# Reading an antibody interface on an acetyltransferase, one change at a time

What does an antibody meet on this surface? Mostly charge: a strand and a helix rich in arginine, two glutamates along the helix, and a tyrosine near the helix's end that offers a broad aromatic face. Small greasy patches lie between them. The target is the [ribosomal protein bS18]-alanine N-acetyltransferase from Thermodesulfobacteriales, an enzyme that acetylates the N-terminal alanine of a ribosomal protein. Structures and outcomes here are all computed, not measured: each effect comes from comparing how a structure-prediction model rates the interfaces.

Target: MRIEDIRIRRARSSDLPQILAIEKESFPTPWSKEAFLKEFEKKNGVFLVIEEASEILGYICFWVIADEMHLANLAVRRDYRQKGLGKKLLEVALETAKRYGAKRALLEVRERNLAAIRLYQSLGFKFEGRRPRYYSDTGEDALLMGLSLT

Starting antibody, heavy and light variable domains: VH: QVQLVQSGGEVKKPGASVKVSCKASGYTFENFPISWVRQAPGQGLEWMGWIDSRIDYANYEQKFQGRVTMTTDTSTGTAYMELRSLTSDDTAVYYCARLRSINDIIFTPRGMDVWGQGTTVTVSS VL: DIQLTQSPDSLAVSLGERATINCKSSQSLYNSVLKKNMLAWYQQKPGQPPKLLIYWASTRASGVPDRFSGSGSGTDFTLTISSLQAEDVAVYYCQQSYDRFFTFGGGTKVDIK

Here is the predicted structure of the unmutated complex.
């Protein structure tokens, strides 16, 4: 895999079959096709993919509301994890959010999702709180994390 | 051929408002933000803001916050800039410009690659 | 606010000679995510809108003659016209896109000596 062959762009509806496959392998309760289709319509939302040679390797959905970026979804294809693609996606998303006036980035993450927590910490996200049993499918707590973009 | 065509020049009194239009053609309008830049007589370029119809968001330079409104009509491919509470300091040529980005889909600025012809706004008592 | 200071304010150069214009930024324009210096150069002839010459400090825009080149990184940037032509008489502006609020330099007027 070569960095110069990796492209980040806005998602298209034709990407959905590959996105849904990644989503299903990544989460206990995956987003539906309809949920992803709504992201294309969302006025304050941005939906990006990272690709190589027409293969979708990962994606990110986020929203900018007032001066806050809210990370809604982030996943990388299983066979491409631990190669920095999630970090690259999130770095580009944070840069984009700053250009849309975001002063903070916020997210919730499953307490047992250690890989995601390590990724967020590597970009400077800090623990800000916890919601007990927030994830009804697994009974997991949500960790609330934030990052200053100023 | 990519082209931005602006509305004609205007003469205004202090306290009035002006609304300048910018009609785009030759490309997919919503793929690129429209930037607005003005130039007072004998002066340099002053960036005013940009609008991105994809995310329905306008970003205004602090100096103009509260006095400027940027909008778009995607059905006609037209951008608008309205400046309110005019003073003689607002006398300038107003340009619209397309803001280009890498891959044309993600917001990563390459600069303002296509410019309108300019609209002269004169504010006199 | 990121301030851009251009020097000199004006410059007179003989036909066929080199013109050099400097732009200094109050802070680094290097974006480590994009790995680009977020600086552009524009040419403006009298009565005309600006024309994009260079973006990302050193990348020539489409259709711009080879005699125009950009260089520099971080805070210090240079536009070079290697062999000045009569049609190059204009005001040249640098502009940063590192911040969400863009700014222009004050301009450098280039004339034939």
């Amino acid at each position: 895999m070569r960095i110069e062959d990796i492209r980040i762009r806005r998602a298209r509806s034709s990407d959905l079959p590959q996105i849904l496959a990644i989503e299903k392998e990544s989460f206990p309760t995956p987003w539906s096709k309809e949920a992803f289709l709504k992201e294309f319509e969302k006025k304050n939302g941005v939906f990006l993919v990272i690709e190589e040679a027409s293969e979708i390797l990962g994606y990110i959905c986020f929203w900018v509301i007032a001066d806050e970026m809210h990370l809604a979804n982030l996943a990388v294809r299983r066979d491409y994890r631990q190669k920095g693609l999630g970090k690259k996606l999130l770095e580009v998303a944070l840069e984009t959010a700053k250009r849309y006036g975001a002063k903070r980035a916020l997210l919730e993450v499953r307490e047992r999702n250690l890989a995601a927590i390590r990724l967020y910490q590597s970009l400077g996200f800090k623990f800000e709180g916890r919601r007990p049993r927030y994830y009804s499918d697994t009974g997991e707590d949500a960790l609330l994390m934030g990052l200053s973009l100023t | 051929q990519v082209q931005l065509v602006q509305s004609g020049g205007e003469v205004k009194k202090p306290g009035a408002s002006v609304k300048v239009s910018c009609k785009a053609s030759g490309y997919t309008f919503e793929n690129f933000p429209i930037s607005w830049v003005r130039q007072a007589p004998g002066q340099g370029l002053e960036w005013m803001g940009w609008i991105d119809s994809r995310i329905d968001y306008a970003n205004y330079e602090q100096k103009f916050q509260g006095r400027v409104t940027m909008t778009t009509d995607t059905s006609t491919g037209t951008a608008y800039m309205e400046l309110r509470s005019l003073t003689s300091d607002d006398t300038a040529v107003y340009y619209c410009a397309r803001l280009r980005s890498i891959n044309d889909i993600i917001f990563t600025p390459r600069g303002m690659d296509v410019w309108g012809q300019g609209t002269t706004v004169t504010v006199s008592s | 606010d990121i301030q851009l200071t251009q020097s000199p304010d004006s410059l007179a150069v003989s036909l066929g000679e080199r013109a050099t214009i400097n732009c200094k930024s109050s802070q680094s324009l290097y974006n480590s995510v994009l790995k680009k210096n977020m600086l552009a150069w524009y040419q403006q002839k009298p009565g005309q809108p600006p024309k994009l010459l260079i973006y990302w400090a050193s990348t020539r825009a489409s259709g711009v003659p080879d005699r125009f080149s950009g260089s520099g990184s971080g805070t210090d940037f240079t536009l070079t016209i290697s062999s000045l032509q009569a049609e190059d008489v204009a005001v040249y502006y640098c502009q940063q896109s590192y911040d969400r609020f863009f700014t222009f330099g004050g301009g450098t007027k280039v004339d034939i000596k």

Residues are numbered sequentially along each chain. In the starting model, heavy-chain W50, D52, I55 and Y57 gather around the target's Y100, while the third heavy-chain loop runs past the target's R7, R10 and R99. On the light chain, N31 hydrogen-bonds to the target's E95, and R100 lies against R99 and G101.

## 1. Heavy-chain I55->M

Heavy-chain I55, in the second CDR loop, rests against the target's Y100. What if it becomes methionine, equally greasy but longer and unbranched?

The modelled interaction gets stronger, and the mutant becomes the current lead. M55 keeps Y100 and also reaches the target's N44 and V46, although heavy-chain I105 loses its contact with R10. The likely reason is reach: a longer, flexible side chain can cover more of the surface.

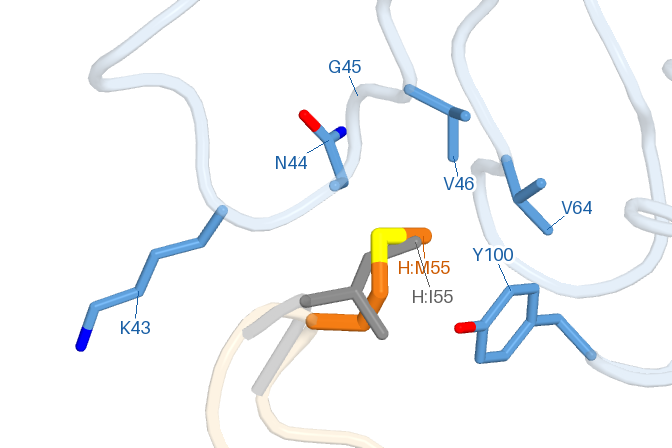
Heavy-chain I55->M, with the old side chain in gray, the new one in orange, and the target's K43, N44, G45, V46, V64 and Y100 in blue. Only one of the repeated predictions is pictured each time, with dashes for its possible hydrogen bonds; a bond that most other predictions lack is treated as absent in the text.

## 2. Light-chain R100->K

Light-chain R100, in the third CDR loop, uses its side chain to hydrogen-bond to the backbone of the target's K98. Lysine carries the same positive charge. Is charge all that matters here?

It seems not. Predicted affinity falls, and the current lead stays. K100 loses the bond to K98 and makes only slight contact with the target's G101. Arginine's larger, flat head group offers more ways to hydrogen-bond than lysine's single amine, which probably accounts for the loss.

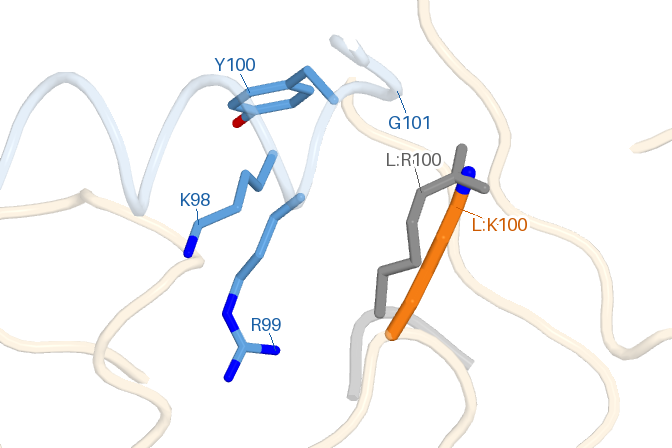
Light-chain R100->K beside the target's K98, R99, Y100 and G101.

## 3. Heavy-chain Y57->D

Heavy-chain Y57 does two jobs at the target's Y100: its ring lies against that residue, and its side chain hydrogen-bonds to the backbone there. Could a small, negatively charged aspartate do as well, with the target's K98 and R99 so close in sequence?

Predicted affinity drops sharply, so the change is not kept. The model cannot place this mutant with confidence, which leaves no new contacts to interpret. A plausible reading is that aspartate, having no ring, cannot replace the aromatic surface, and that nearby positive charge does not make up for it.

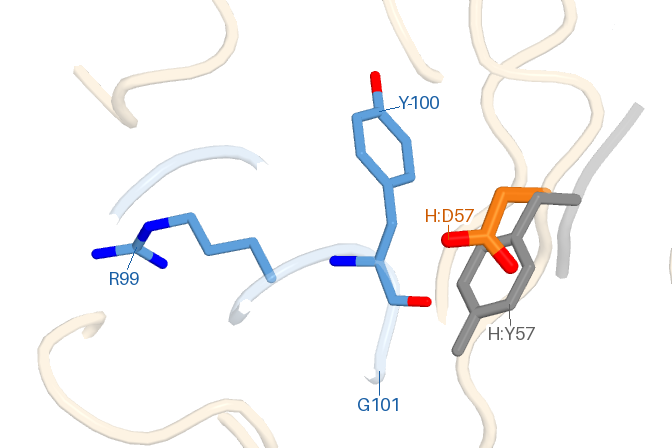
Heavy-chain Y57->D, laid onto the earlier design's pose, with the target's R99, Y100 and G101.

## 4. Heavy-chain D104->L/F107->A

Two changes arrive together in the third heavy-chain loop. D104 hydrogen-bonds to the target's R10 through its backbone, and F107 packs against V92, E95 and T96 on the helix. What happens when the first turns greasy and the second shrinks to a single methyl group?

The modelled interaction gets stronger, and this double mutant is the new current lead. L104 keeps the backbone bond to R10. A107 still meets E95 and T96 but gives up V92, while light-chain D99 gains a backbone hydrogen bond to the target's R99. Perhaps the smaller residue at 107 lets the chains settle more favorably, but the two changes were never separated, so neither can claim the gain.

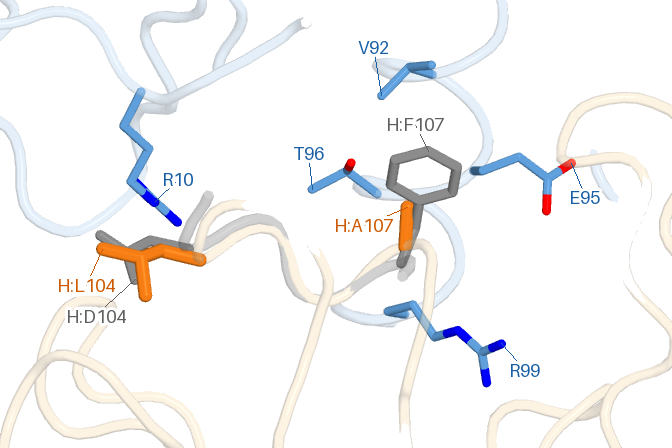
Heavy-chain F107->A and D104->L, with the target's R10, V92, E95, T96 and R99.

## 5. Heavy-chain Y57->S/A107->S with light-chain Y98->W

Now three at once. Heavy-chain Y57 still holds the target's Y100 by ring and hydrogen bond, A107 sits on E95 and T96, and light-chain Y98 lightly touches R99. Can two serines and a tryptophan serve instead?

The model predicts a large loss, and the current lead stands. S57 hardly meets Y100, whereas S107 and W98 keep the contacts of the residues they replace. Elsewhere, heavy-chain D56 forms a salt bridge with the target's K43 and N103 packs on R7, while I105 loses T96. Losing the tyrosine ring at 57 is the likeliest cause, though the bundle cannot prove it.

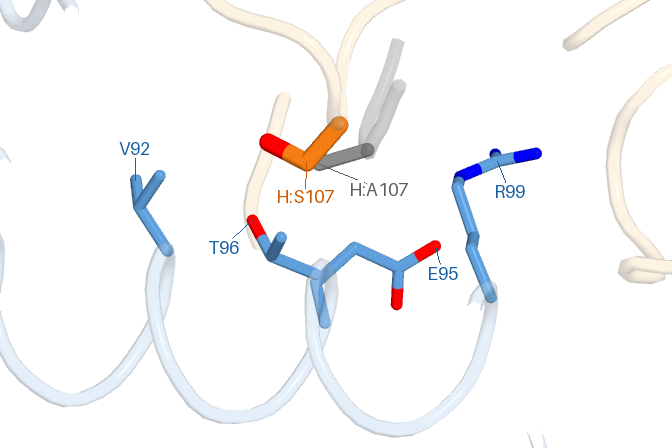
Heavy-chain A107->S, with the target's V92, E95, T96 and R99.

## 6. Heavy-chain R54->I

Heavy-chain R54 packs on the target's R10, so two positive charges sit close together. Would a neutral isoleucine be more comfortable?

Predicted affinity falls, and R54 stays. I54 still packs on R10 and the like-charge pairing is gone, yet the mutant is weaker in the model. The contacts don't explain why.

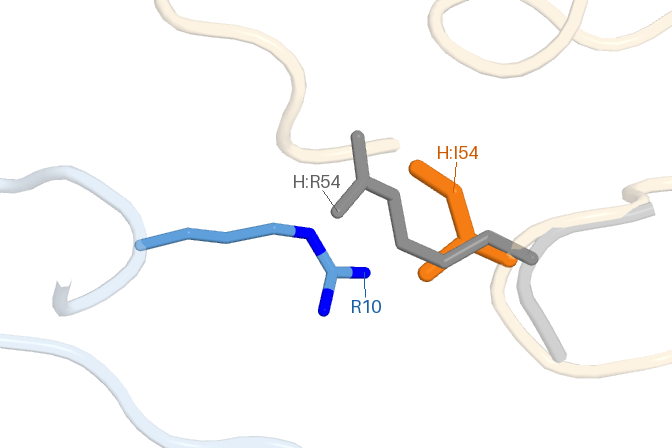
Heavy-chain R54->I, beside the target's R10.

## 7. Light-chain L34->K

Light-chain L34, in the first CDR loop, grazes the target's V92. With E95 one helical turn further on, might a lysine do more?

The modelled interaction gets weaker, and the change is dropped. K34 touches V92 just as lightly as before and finds no partner in E95. Heavy-chain A107 does gain a backbone hydrogen bond to R99, but that is not enough. A charged group beside a greasy valine is probably a poor match.

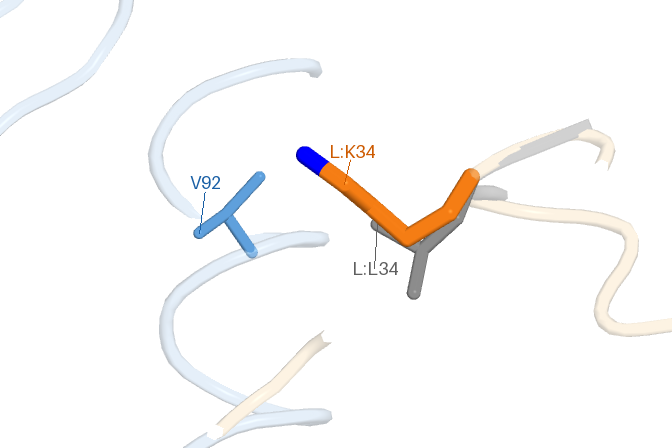
Light-chain L34->K, with the target's V92.

## 8. Light-chain M38->W

Light-chain M38 only brushes the target's R99. Aromatic rings often sit well against arginine, so does a large one help?

Not in this model: predicted affinity falls, and the current lead is unchanged. W38 touches R99 no more firmly, and light-chain V33 loses its packing on E95. Tryptophan's bulk may be disturbing its neighbors.

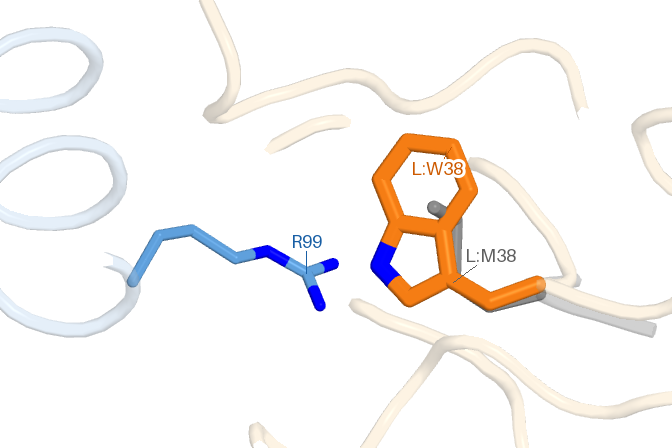
Light-chain M38->W, with the target's R99.

## 9. Light-chain Y98->Q

Light-chain Y98 also makes only a faint contact with the target's R99. How much does its ring matter, if glutamine takes over?

Very little, it appears: predicted affinity holds steady, and the current lead remains. Q98 lightly meets both E95 and R99. Light-chain V33 shifts its packing from E95 to V92, and D99 loses its backbone bond to R99. A side chain with so little contact probably has little to lose.

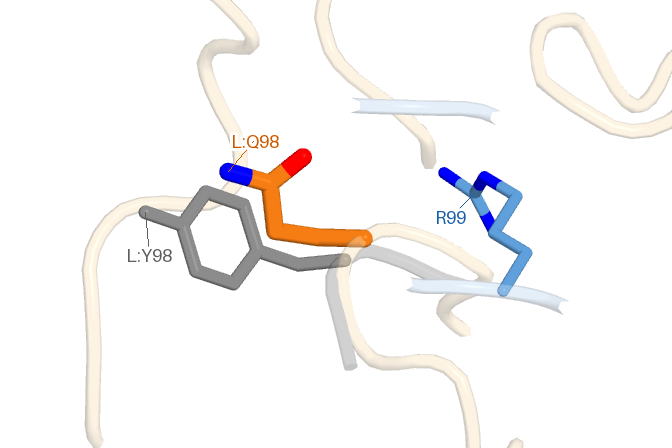
Light-chain Y98->Q, with the target's R99.

## 10. Light-chain L34->F

Back to light-chain L34 and its slight touch on the target's V92. What does a flat, greasy ring do there?

Predicted affinity rises, and F34 joins the current lead. It packs on both V92 and E95, even as heavy-chain I106 loses a backbone hydrogen bond to R99. The larger nonpolar surface is the likely reason.

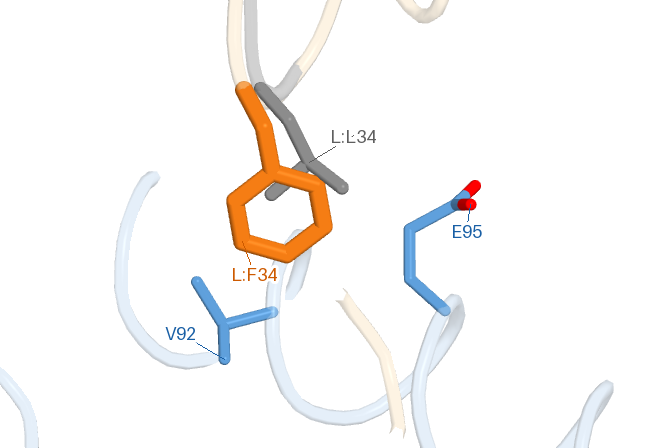
Light-chain L34->F, with the target's V92 and E95.

## 11. Heavy-chain Y57->G/N103->V

Y57 keeps its double hold on the target's Y100. Heavy-chain N103 packs on R7 and R9, and its side chain hydrogen-bonds to the backbone of I8. What if the first loses its side chain and the second loses its polarity?

The modelled interaction gets weaker, and neither change is kept. G57 has no steady contact, and V103 retains only R9. Heavy-chain R54 and D56 pick up hydrogen bonds to the target's N44, but M55 loses V46 and I105 loses T96. The missing ring and the missing polar group may both contribute; the pair does not say how much each costs.

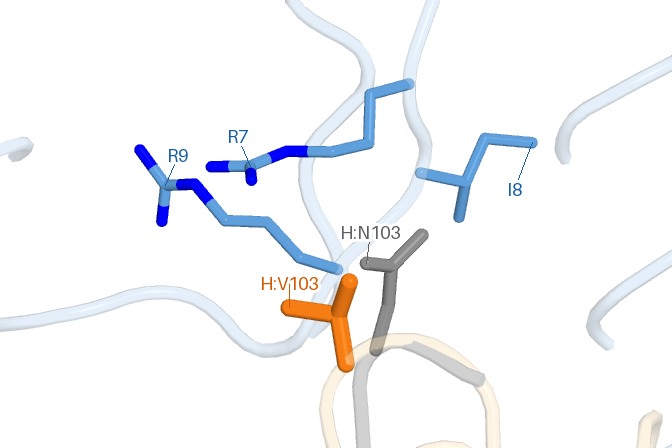
Heavy-chain N103->V, with the target's R7, I8 and R9.

## 12. Heavy-chain N103->D/P109->V with light-chain M38->F

Heavy-chain N103 has the same contacts with R7, I8 and R9 as before. P109 packs on the target's R99, and light-chain M38 now has no steady contact. What follows if 103 gains a negative charge, 109 becomes valine and 38 takes a ring smaller than tryptophan's?

The modelled interaction gets stronger, and all three changes enter the current lead. D103 gives up the bond to I8 but forms a salt bridge with R7 and still packs on R9. V109 and F38 each touch R99 only lightly, heavy-chain L104 gains packing on R10, and I105 loses T96. Opposite charges at 103 and R7 offer the most natural explanation, though the three changes were not tested apart.

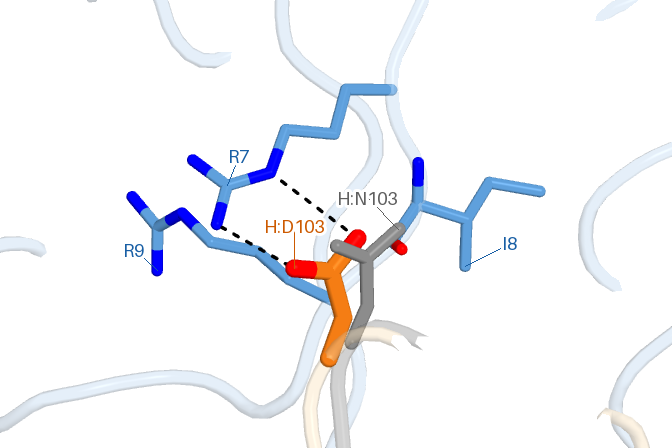
Heavy-chain N103->D, with the target's R7, I8 and R9.

## 13. Light-chain F34->Y

Light-chain F34 packs on the target's V92 and E95. Tyrosine keeps the ring and adds a hydroxyl. Is that a bonus?

Predicted affinity falls, and F34 stays. Y34 packs on the same two residues, so the contacts show no clear cause. Possibly the added polar group sits poorly in a greasy spot without finding a partner.

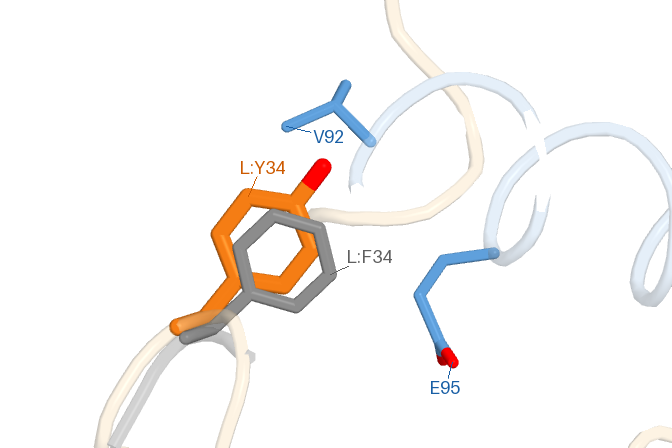
Light-chain F34->Y, with the target's V92 and E95.

## 14. Heavy-chain A107->G

Heavy-chain A107 rests its methyl group on the target's E95 and T96. Can even that be removed?

The modelled interaction gets weaker, and alanine remains. G107 makes only faint contact with T96 and R99, although light-chain V33 gains V92. Glycine has no side chain to pack and makes the loop more flexible, either of which could cost affinity in the prediction.

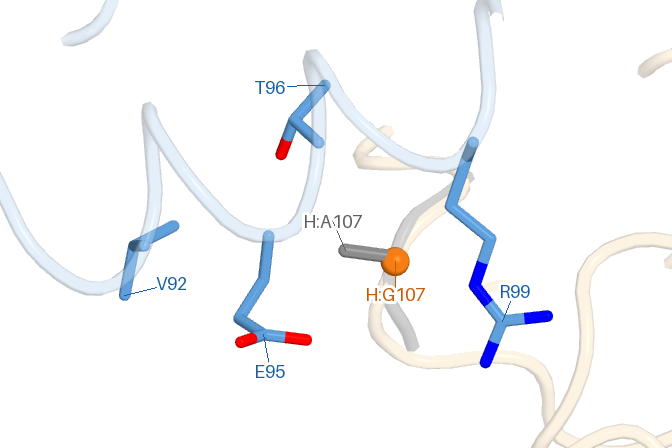
Heavy-chain A107->G, with the target's V92, E95, T96 and R99.

## What this target wants from a binder

The last current lead, from mutant 12, is the best design overall, and its predicted affinity is far above the starting antibody's.

Final design, heavy and light variable domains: VH: QVQLVQSGGEVKKPGASVKVSCKASGYTFENFPISWVRQAPGQGLEWMGWIDSRMDYANYEQKFQGRVTMTTDTSTGTAYMELRSLTSDDTAVYYCARLRSIDLIIATVRGMDVWGQGTTVTVSS VL: DIQLTQSPDSLAVSLGERATINCKSSQSLYNSVFKKNFLAWYQQKPGQPPKLLIYWASTRASGVPDRFSGSGSGTDFTLTISSLQAEDVAVYYCQQSYDRFFTFGGGTKVDIK

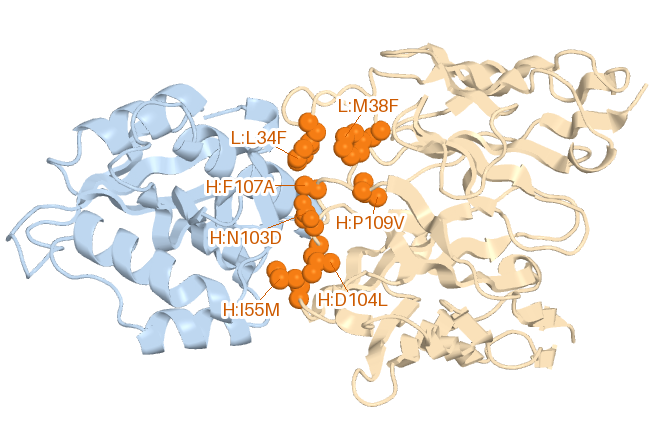
The whole final complex, target in pale blue and binder in pale orange, with the side chains that differ from the start as orange spheres.

What do the predictions favor? Around the target's Y100, they favor a tyrosine at heavy-chain 57: every replacement there is weaker, though only aspartate was tried alone. Next to it, a long, flexible, greasy side chain at heavy-chain 55 reaches on to N44 and V46. Arginine at heavy-chain 54 is worth keeping, for reasons the contacts leave open.

Along the arginine strand, an acid at heavy-chain 103 suits R7, though that gain came in company. Against the helix, light-chain 34 calls for a nonpolar aromatic ring facing V92 and E95; lysine there, or an added hydroxyl, is best avoided. Heavy-chain 107 seems to want something small but not absent: alanine fares better than glycine, while its advantage over phenylalanine remains tied to the change at 104.

At the helix's end, light-chain 100 favors arginine over lysine, so equal charge is no guarantee of equal fit. Light-chain 38 tolerates phenylalanine as part of a set but not tryptophan alone, and light-chain 98 can lose its ring at no predicted cost.